The binder, an antibody Fv, covers a patch of the toxin RelE from Spirochaetota that takes in one face of a helix, a short stretch of strand and a loop rich in glycine and lysine. Every structure and binding effect described here comes from computation, and none has been measured.

Target: MPTFEKQWKEANLSDDDLKDLEVFLCEHPEAGDLIQGTGGLRKLRWSIPGKGKSGGIRTLYVDFAAYEQIHMITCFRKANKESLSKAEKQSIKSLIDQIKDNLRKKRSSK

Starting design: VH: QVQLQQWGAGLLKPSETLSLTCGVYGEFSSRSYWSWVRQPPGKRLEWIGEISYSGNTYYHPSLKSRVTISLDMSKNQFSLNLTSVTAADTAVYFCARVVNKGVPLFDPWGQGTLVTVSS VL: DIQMTQSPSFVSASVGDRVTITCRASQGIAYLLAWYQQKPGKAPKLVIYAAKYLHSGVPSRFSGSGSGTEFTLTISSLQPEDFATYYCQHNYDDVSFGQGTKLEIK

The predicted pose of the binder on its target:
Amino acid sequence: MPTFEKQWKEANLSDDDLKDLEVFLCEHPEAGDLIQGTGGLRKLRWSIPGKGKSGGIRTLYVDFAAYEQIHMITCFRKANKESLSKAEKQSIKSLIDQIKDNLRKKRSSK
Amino acid sequence: QVQLQQWGAGLLKPSETLSLTCGVYGEFSSRSYWSWVRQPPGKRLEWIGEISYSGNTYYHPSLKSRVTISLDMSKNQFSLNLTSVTAADTAVYFCARVVNKGVPLFDPWGQGTLVTVSS
Amino acid sequence: DIQMTQSPSFVSASVGDRVTITCRASQGIAYLLAWYQQKPGKAPKLVIYAAKYLHSGVPSRFSGSGSGTEFTLTISSLQPEDFATYYCQHNYDDVSFGQGTKLEIK
Repeated sequence: MPTFEKQWKEANLSDDDLKDLEVFLCEHPEAGDLIQGTGGLRKLRWSIPGKGKSGGIRTLYVDFAAYEQIHMITCFRKANKESLSKAEKQSIKSLIDQIKDNLRKKRSSK
Repeated sequence: QVQLQQWGAGLLKPSETLSLTCGVYGEFSSRSYWSWVRQPPGKRLEWIGEISYSGNTYYHPSLKSRVTISLDMSKNQFSLNLTSVTAADTAVYFCARVVNKGVPLFDPWGQGTLVTVSS
Repeated sequence: DIQMTQSPSFVSASVGDRVTITCRASQGIAYLLAWYQQKPGKAPKLVIYAAKYLHSGVPSRFSGSGSGTEFTLTISSLQPEDFATYYCQHNYDDVSFGQGTKLEIK
């Protein structure tokens, strides 16, 4: 699974561009559309200042509200990818379940 | 916490160069984009262009040949030069910070400068 | 280029009235729309971002809705300080503003 950080850099986006997205999602964790069959994955369309080209970046993330955490799973440009395949959805669901389990274990050990 | 204040000459003759400066007070972020927007009398707001924190410029196609936006990090200022002005360039000119809140938008704005190009 | 058309161009209303202003885009722009308030002789101020979220410090009587090509700004109970011109703005392909809606208080 390619990391969000790798995909963000491959899209020629900086850490500063990411900060605006992080602030927006902290304020509006429900803004992205839920993707069925993934256990909570959301997809948000994101625009970047100074770009005159159509299409933005698609940001895929999960809001673990009980743990007050948002996990950025991956991203891609619309031109490169239109949707997730069934296999990709299942792989992401397994990852989300694993993260959820790790968060539960962390809270229990405190 | 960011405030913008702008200055420059407000009365020009045709063919002169419009030159405005916007000072950034409070936090001057290296991550911000900085923009100029104008409003001709009784007309809608028109985006002129913007400059990124890395110095990349983006201009409205109708103005691209006449406009220059510059950033001076040492003074926390950015500027607008518009060459070869005509009466059609008469407007209130605003500087603004570009932020991305789900959409790139302008917040805050400078106080505005009326620029009149006389006959 | 994406054209933004606001309606109505002009509203005359009383304190306490509900006012709705519409902005239409010539092409779909998803949620990528902001609303600004501008009083005479002043710079615009942000009211609504991303079509529906209220900017910090803006009274809760303001709300936004819509997506795609049609968007609305609503003031649920008009106050004297709300008289102003309101503009929508998109930033999908380029930066463009609506022509404005002037709201006057009787």

Numbering runs sequentially along each chain and follows no antibody convention. Each design is made from, and compared with, the best design so far.

## Design 1

Q: Is predicted binding weaker or stronger with heavy-chain asparagine 100 to histidine, in CDR-H3?

A: Neither; it is about the same, and the starting design stays. Asn100 rests against target Asp20 and Trp46 and hydrogen-bonds to the backbone of Ser47. Histidine preserves all of this and also reaches target Pro49, so either polar side chain seems able to do the job.

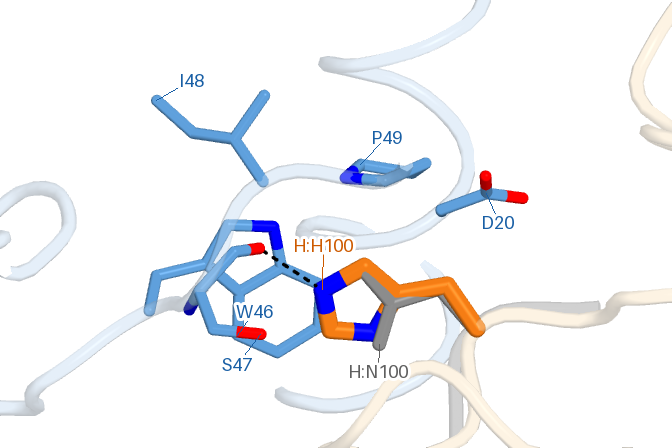
Heavy-chain asparagine 100 (old side chain, gray) to histidine (new, orange), with target Asp20, Trp46, Ser47 and Pro49 in blue. Only one of the repeated predictions is pictured each time, with dashes for its possible hydrogen bonds; the description keeps to bonds found in a majority of the models.

## Design 2

Q: Should heavy-chain asparagine 100 to tyrosine, with light-chain tyrosine 92 to histidine in CDR-L3, count as a predicted gain of binding?

A: No, it is a large predicted loss, with no reliable placement on the target. Tyrosine may be too long for the site that accepts asparagine and histidine. Light-chain Tyr92, which packs against and hydrogen-bonds to target Arg45, also changes, so the cause is uncertain.

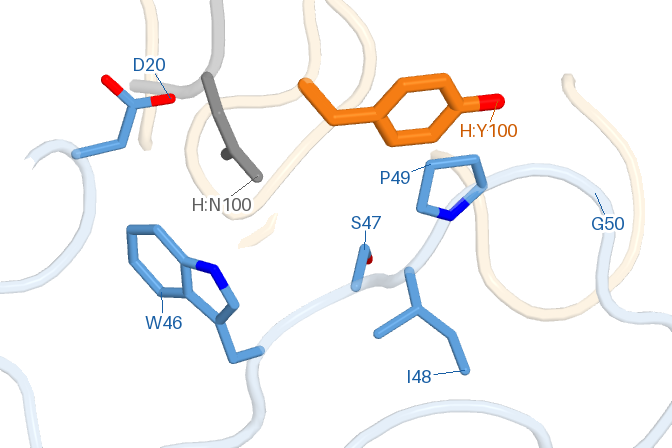
Heavy-chain asparagine 100 to tyrosine, near target Asp20, Trp46 and Ser47.

## Design 3

Q: Would light-chain aspartate 93 to serine, in CDR-L3, be expected to outcompete the best design so far?

A: Yes, plausibly it would, and the mutation is carried forward. Asp93 only brushes target Gly52 and Ser54. Ser93 lies against target Lys53, and their backbones form a hydrogen bond. A smaller, neutral side chain may let the two loops approach more closely.

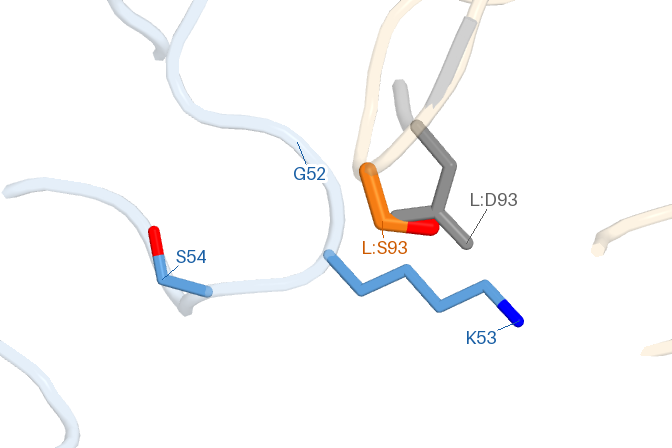
Light-chain aspartate 93 to serine, beside target Gly52, Lys53 and Ser54.

## Design 4

Q: Would heavy-chain glycine 102 to serine, in CDR-H3, help or hurt the modelled interaction?

A: Hurt, and greatly: the binder no longer docks convincingly. Gly102 just grazes target Phe24 and Trp46. There may be no room for a side chain beside those rings, or the loop may need a backbone shape that only glycine adopts easily.

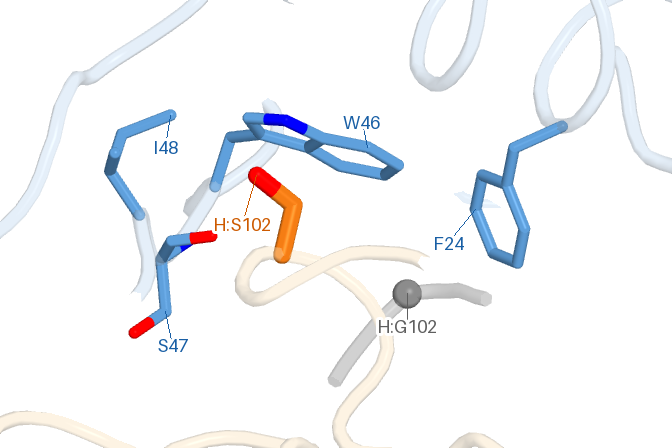
Heavy-chain glycine 102 to serine, laid onto the earlier pose near target Phe24 and Trp46.

## Design 5

Q: In deciding what to keep, should we expect worse binding from heavy-chain glycine 102 to asparagine with light-chain leucine 32 to arginine, in CDR-L1?

A: Yes, predicted binding is far worse, and no trustworthy complex emerges. Asparagine could crowd the same rings as serine. Arginine puts a long, charged chain where light-chain Leu32 sits against target Ser47. Their effects cannot be separated.

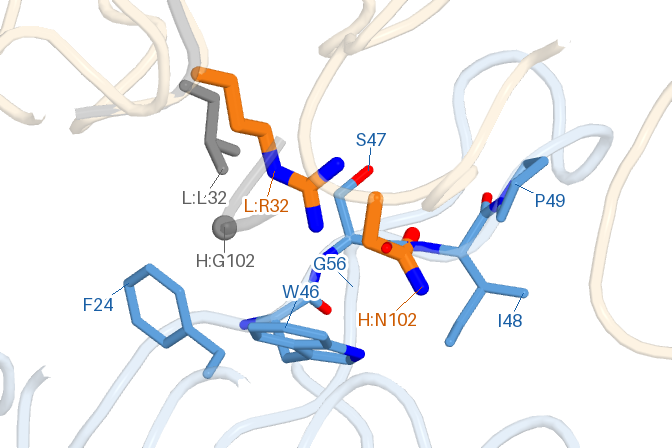
Heavy-chain glycine 102 to asparagine and light-chain leucine 32 to arginine, laid onto the earlier pose near target Phe24, Trp46 and Ser47.

## Design 6

Q: Which way does predicted binding move with heavy-chain arginine 31 to lysine, in CDR-H1, and heavy-chain glycine 102 to alanine?

A: Steeply downward, leaving the binder's position uncertain. Arg31 leans on target Asp16 and forms a salt bridge with Asp20. Lysine keeps the charge but lacks arginine's broad hydrogen-bonding tip. Given the serine result, losing Gly102 could be enough, though alanine is not tested alone.

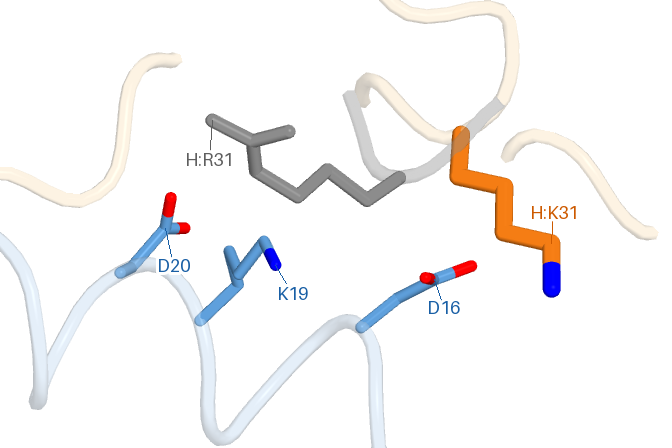
Heavy-chain arginine 31 to lysine, laid onto the earlier pose near target Asp16, Lys19 and Asp20.

## Design 7

Q: Is modelled binding weaker or stronger with heavy-chain glycine 102 to isoleucine and light-chain tyrosine 49 to arginine, in the framework?

A: Much weaker, with no dependable binding arrangement. Isoleucine could suit target Phe24 and Trp46 chemically, but its branched bulk probably does not fit. Arginine also removes the light-chain Tyr49 ring, which covers target Phe24 and hydrogen-bonds to His28. Either mutation could be responsible.

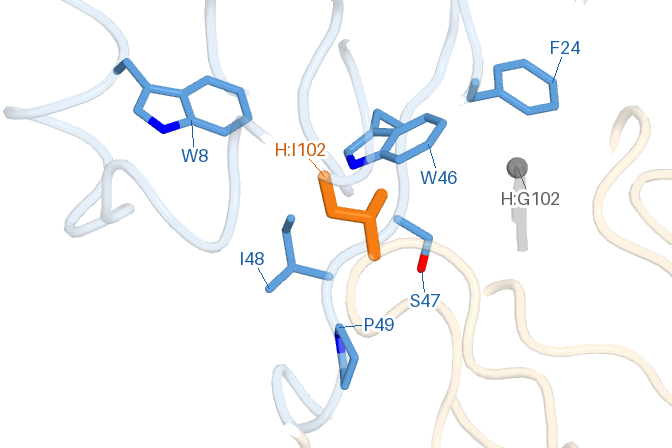
Heavy-chain glycine 102 to isoleucine, laid onto the earlier pose near target Phe24 and Trp46.

## Design 8

Q: Is heavy-chain glycine 102 to aspartate, with light-chain tyrosine 53 to threonine in CDR-L2, predicted to gain binding?

A: No, the predicted loss is large and the docking unreliable. Aspartate would bring a charge against the target's aromatic rings. Threonine is probably too short to replace light-chain Tyr53, which lies on target Phe24 and His28 and hydrogen-bonds to Glu30. Neither effect is isolated.

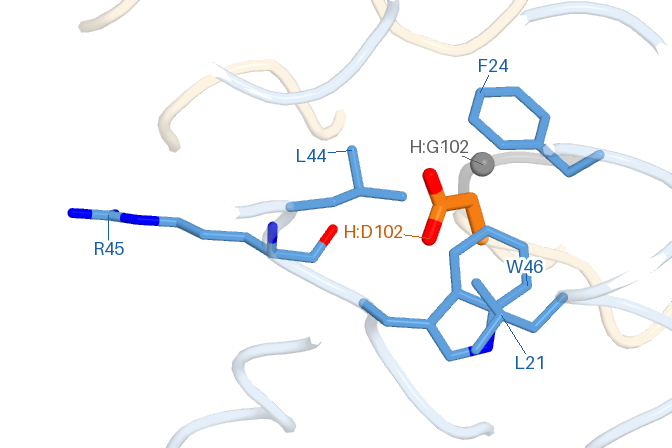
Heavy-chain glycine 102 to aspartate, laid onto the earlier pose near target Leu21, Phe24 and Trp46.

## Design 9

Q: Would light-chain tyrosine 49 to asparagine, with light-chain alanine 50 to tyrosine in CDR-L2, be expected to outcompete the best design so far?

A: No, plausibly it would lose by a wide margin, and no clear complex is found. Both original residues touch target Phe24, and Tyr49 also hydrogen-bonds to His28. Shifting the ring along one position may leave a gap at 49, crowd the space at 50, or both.

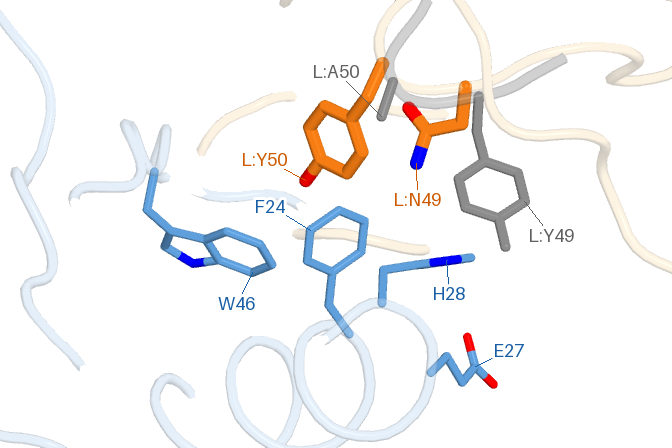
Light-chain tyrosine 49 to asparagine and alanine 50 to tyrosine, laid onto the earlier pose near target Phe24 and His28.

## Design 10

Q: Would heavy-chain tyrosine 58 to asparagine, in CDR-H2, with light-chain aspartate 94 to phenylalanine, in CDR-L3, help or hurt predicted binding?

A: Help, and both mutations are carried forward. Tyr58 packs against target Gly50, which Asn58 merely skims, while neither residue at 94 makes a lasting contact. Light-chain Tyr92 settles against target Gly52 and Lys53 but drops a hydrogen bond to Lys78. Heavy-chain Glu50 loses its hydrogen bond to the target Gly50 backbone, and heavy-chain Val98 leaves target Pro49. These shifts do not clearly explain the gain or single out either mutation.

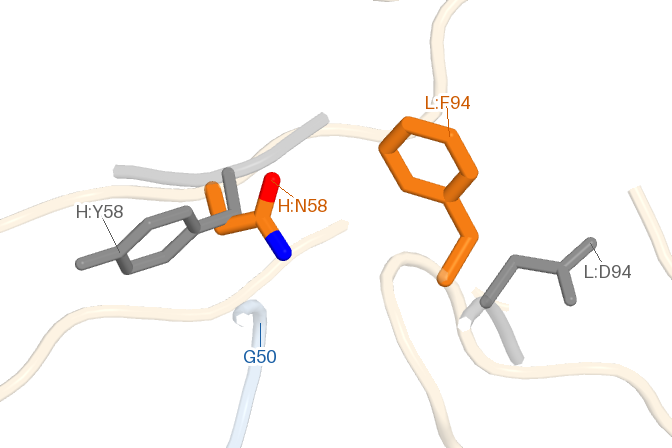
Heavy-chain tyrosine 58 to asparagine and light-chain aspartate 94 to phenylalanine, with target Gly50.

## Design 11

Q: Should we expect light-chain tyrosine 53 to aspartate to bind worse than the best design so far?

A: Yes, far worse in the prediction, which cannot place the binder with confidence. Tyr53 spreads over target Phe24 and His28, whereas aspartate is short and charged. Made alone, this mutation suggests that the aromatic cover matters, in keeping with the threonine design.

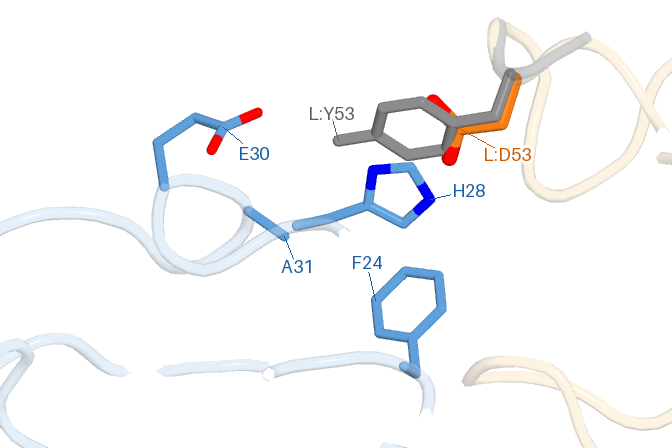
Light-chain tyrosine 53 to aspartate, laid onto the earlier pose near target Phe24, His28 and Glu30.

## Design 12

Q: In which direction does light-chain leucine 32 to proline move computed binding?

A: Downward. Leu32 rests on target Ser47, while proline holds no stable contact. Neighbouring light-chain Tyr31 slides toward target Trp46 and Ser47, giving up Leu44 and its hydrogen bond to the Arg45 backbone. A new backbone hydrogen bond between heavy-chain Gly102 and target Ser47 apparently cannot compensate. Proline probably lacks the reach and may distort CDR-L1.

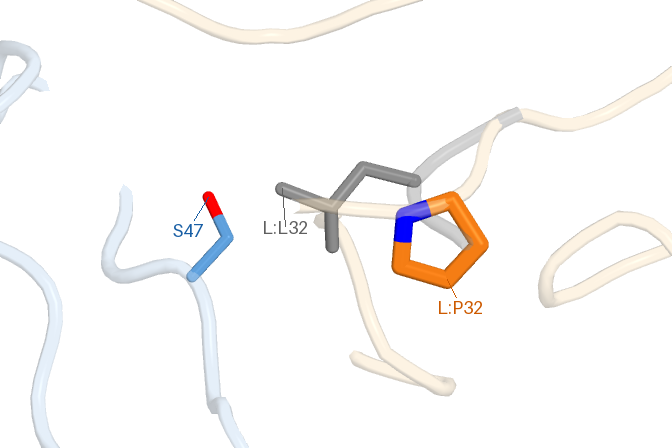
Light-chain leucine 32 to proline, beside target Ser47.

## Design 13

Q: Is predicted binding weaker or stronger with heavy-chain lysine 101 to histidine, in CDR-H3?

A: Much weaker. Both side chains make only glancing contact with target Phe24, and light-chain Tyr92 comes away from target Gly52. So little change in the contacts does not explain so large a drop.

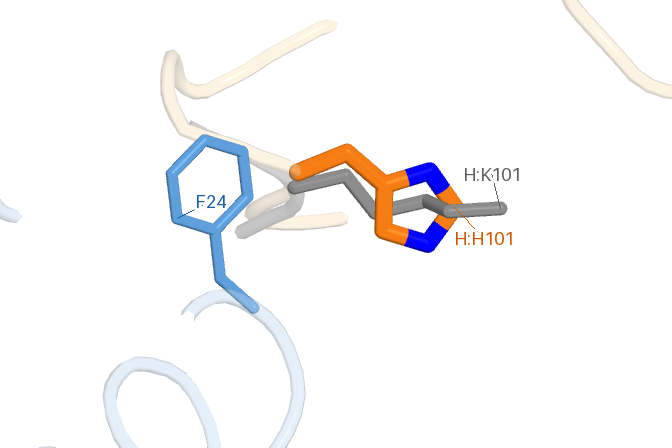
Heavy-chain lysine 101 to histidine, near target Phe24.

## Design 14

Q: Should heavy-chain serine 30 to phenylalanine, in CDR-H1, with light-chain serine 93 to arginine be considered a predicted gain?

A: No, modelled binding falls sharply, without a credible docked structure. Phenylalanine cannot make the hydrogen bond from Ser30 to target Asp16. Ser93 now only brushes target Gly50 and Gly52, and arginine would add bulk and positive charge beside that lysine-rich loop. Either could account for the loss.

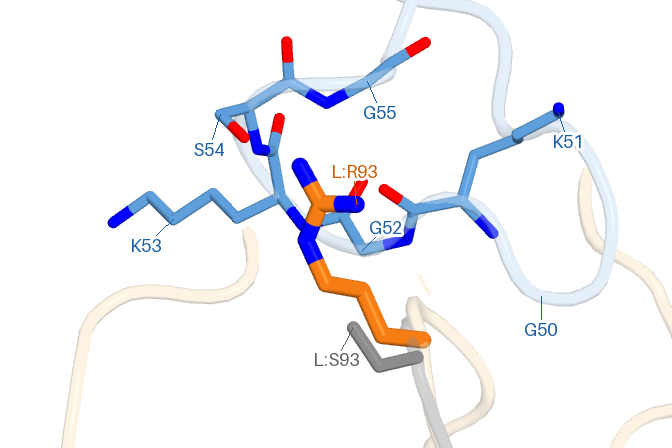
Light-chain serine 93 to arginine, laid onto the earlier pose near target Gly50, Lys51, Gly52 and Lys53.

## Design 15

Q: Would heavy-chain valine 103 to glycine, in CDR-H3, with light-chain tyrosine 92 to alanine be expected to outcompete the best design so far?

A: Yes, plausibly it would, and both mutations are carried forward. Val103 has no consistent target contact, while Gly103 just reaches target Ser47. Ala92 gives up tyrosine's packing on target Gly52 and Lys53, lightly touching Arg45, Ser47, Gly52 and Gly55. Light-chain Leu32 gains contact with target Arg45. Less bulk may allow closer seating, though neither mutation can be credited alone.

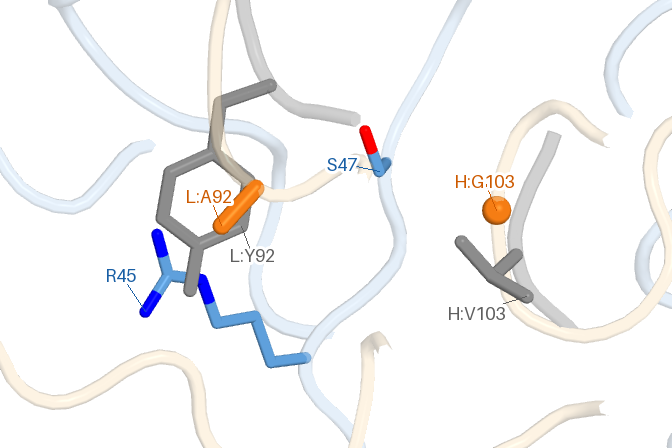
Light-chain tyrosine 92 to alanine and heavy-chain valine 103 to glycine, with the old binder laid onto the new pose near target Arg45 and Ser47.

## Design 16

Q: Would light-chain alanine 92 to lysine help or hurt the predicted interaction?

A: Hurt, by a lot. In place of alanine's light contacts, lysine brings its positive charge close to target Lys78, and light-chain Leu32 parts from target Arg45. Repulsion and added length are both plausible causes.

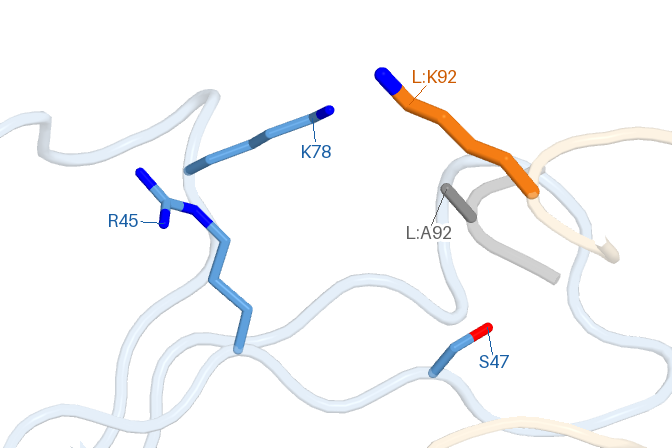
Light-chain alanine 92 to lysine, near target Arg45, Ser47 and Lys78.

## Design 17

Q: Should we expect worse binding from heavy-chain tyrosine 53 to lysine, in CDR-H2, with light-chain alanine 92 to lysine?

A: Yes, it is predicted to be worse, though less severely than with Lys92 alone. Heavy-chain position 53 has no regular target contact before or after. Lys92 here skims target Ser47 and Gly52 with no close approach to Lys78, yet light-chain Leu32 again loses target Arg45. That shared loss suggests that bulk matters as well as charge.

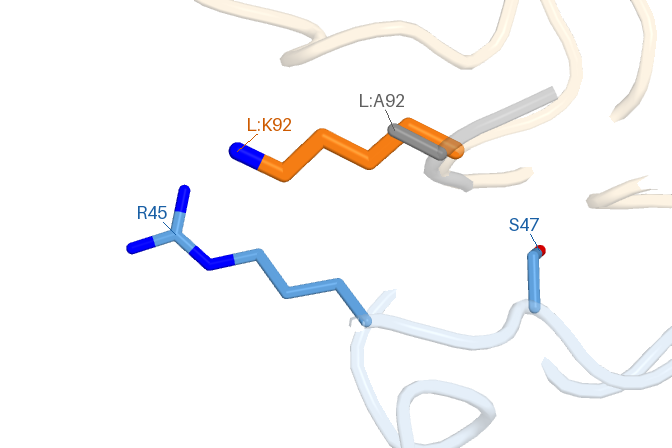
Light-chain alanine 92 to lysine, beside target Arg45 and Ser47.

## Design 18

Q: Which way does predicted binding go with light-chain leucine 32 to valine?

A: Downward. Leucine spans target Arg45 and Ser47, but the shorter valine scarcely reaches Ser47. Heavy-chain Pro104 also loses its packing on target Ser47, and light-chain Asn91 its backbone hydrogen bond to that residue. As with proline, leucine's reach appears to be missed.

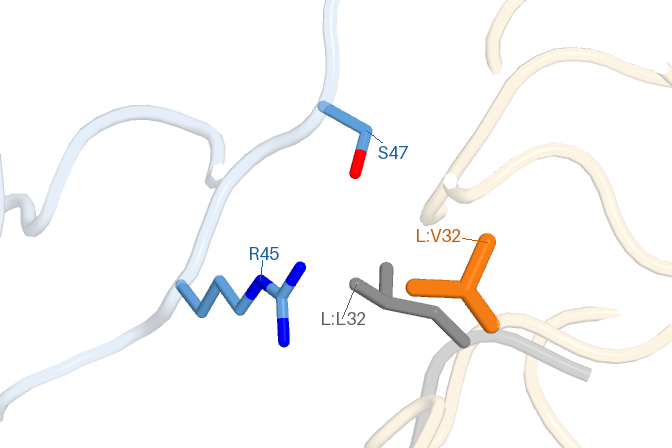
Light-chain leucine 32 to valine, beside target Arg45 and Ser47.

## The resulting design

Design 15 is the best overall. It carries heavy-chain tyrosine 58 to asparagine and valine 103 to glycine, with light-chain tyrosine 92 to alanine, aspartate 93 to serine and aspartate 94 to phenylalanine. Its predicted binding is far better than the starting design's, and confidence in the modelled interface is moderate.

Final design: VH: QVQLQQWGAGLLKPSETLSLTCGVYGEFSSRSYWSWVRQPPGKRLEWIGEISYSGNTNYHPSLKSRVTISLDMSKNQFSLNLTSVTAADTAVYFCARVVNKGGPLFDPWGQGTLVTVSS VL: DIQMTQSPSFVSASVGDRVTITCRASQGIAYLLAWYQQKPGKAPKLVIYAAKYLHSGVPSRFSGSGSGTEFTLTISSLQPEDFATYYCQHNASFVSFGQGTKLEIK

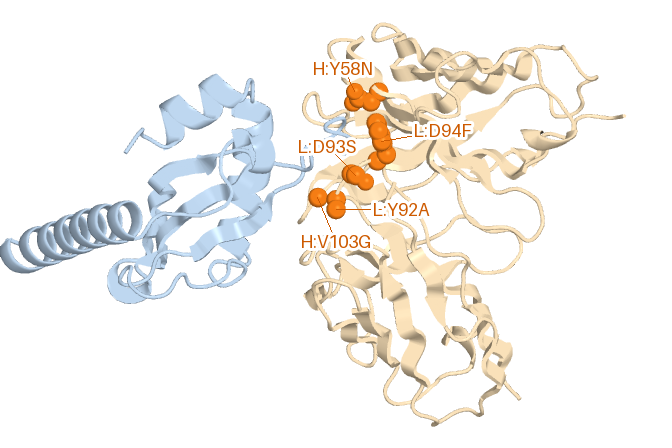
The whole final complex, target pale blue and binder pale orange, with side chains that differ from the start as orange spheres.

## What the target wants

Over target Phe24 and His28, the predictions favor aromatic cover from light-chain Tyr53 and probably Tyr49, with small Ala50 alongside. Along target Leu44 to Ser47, they favor the hydrophobic reach of light-chain Leu32, beside the packing and hydrogen bond of light-chain Tyr31. In CDR-H3, they favor asparagine or histidine at 100 to bond with the target Ser47 backbone, lysine over histidine at 101, and glycine at 102.

Heavy-chain Arg31 pairs with target Asp20, heavy-chain Tyr33 and Pro104 meet target Pro49, and heavy-chain Glu50 bonds to the target Gly50 backbone, although none is tested alone. Heavy-chain Asn58 and light-chain Phe94 end up against target Gly50 and Gly52, respectively.

Near that loop, the predictions lean toward small, neutral residues at light-chain 92 and 93, and glycine at heavy-chain 103, with only Ser93 isolated as a gain. They argue against a side chain at heavy-chain 102, a shorter one at light-chain 32, aspartate at light-chain 53, and lysine at light-chain 92, where the target is already positively charged.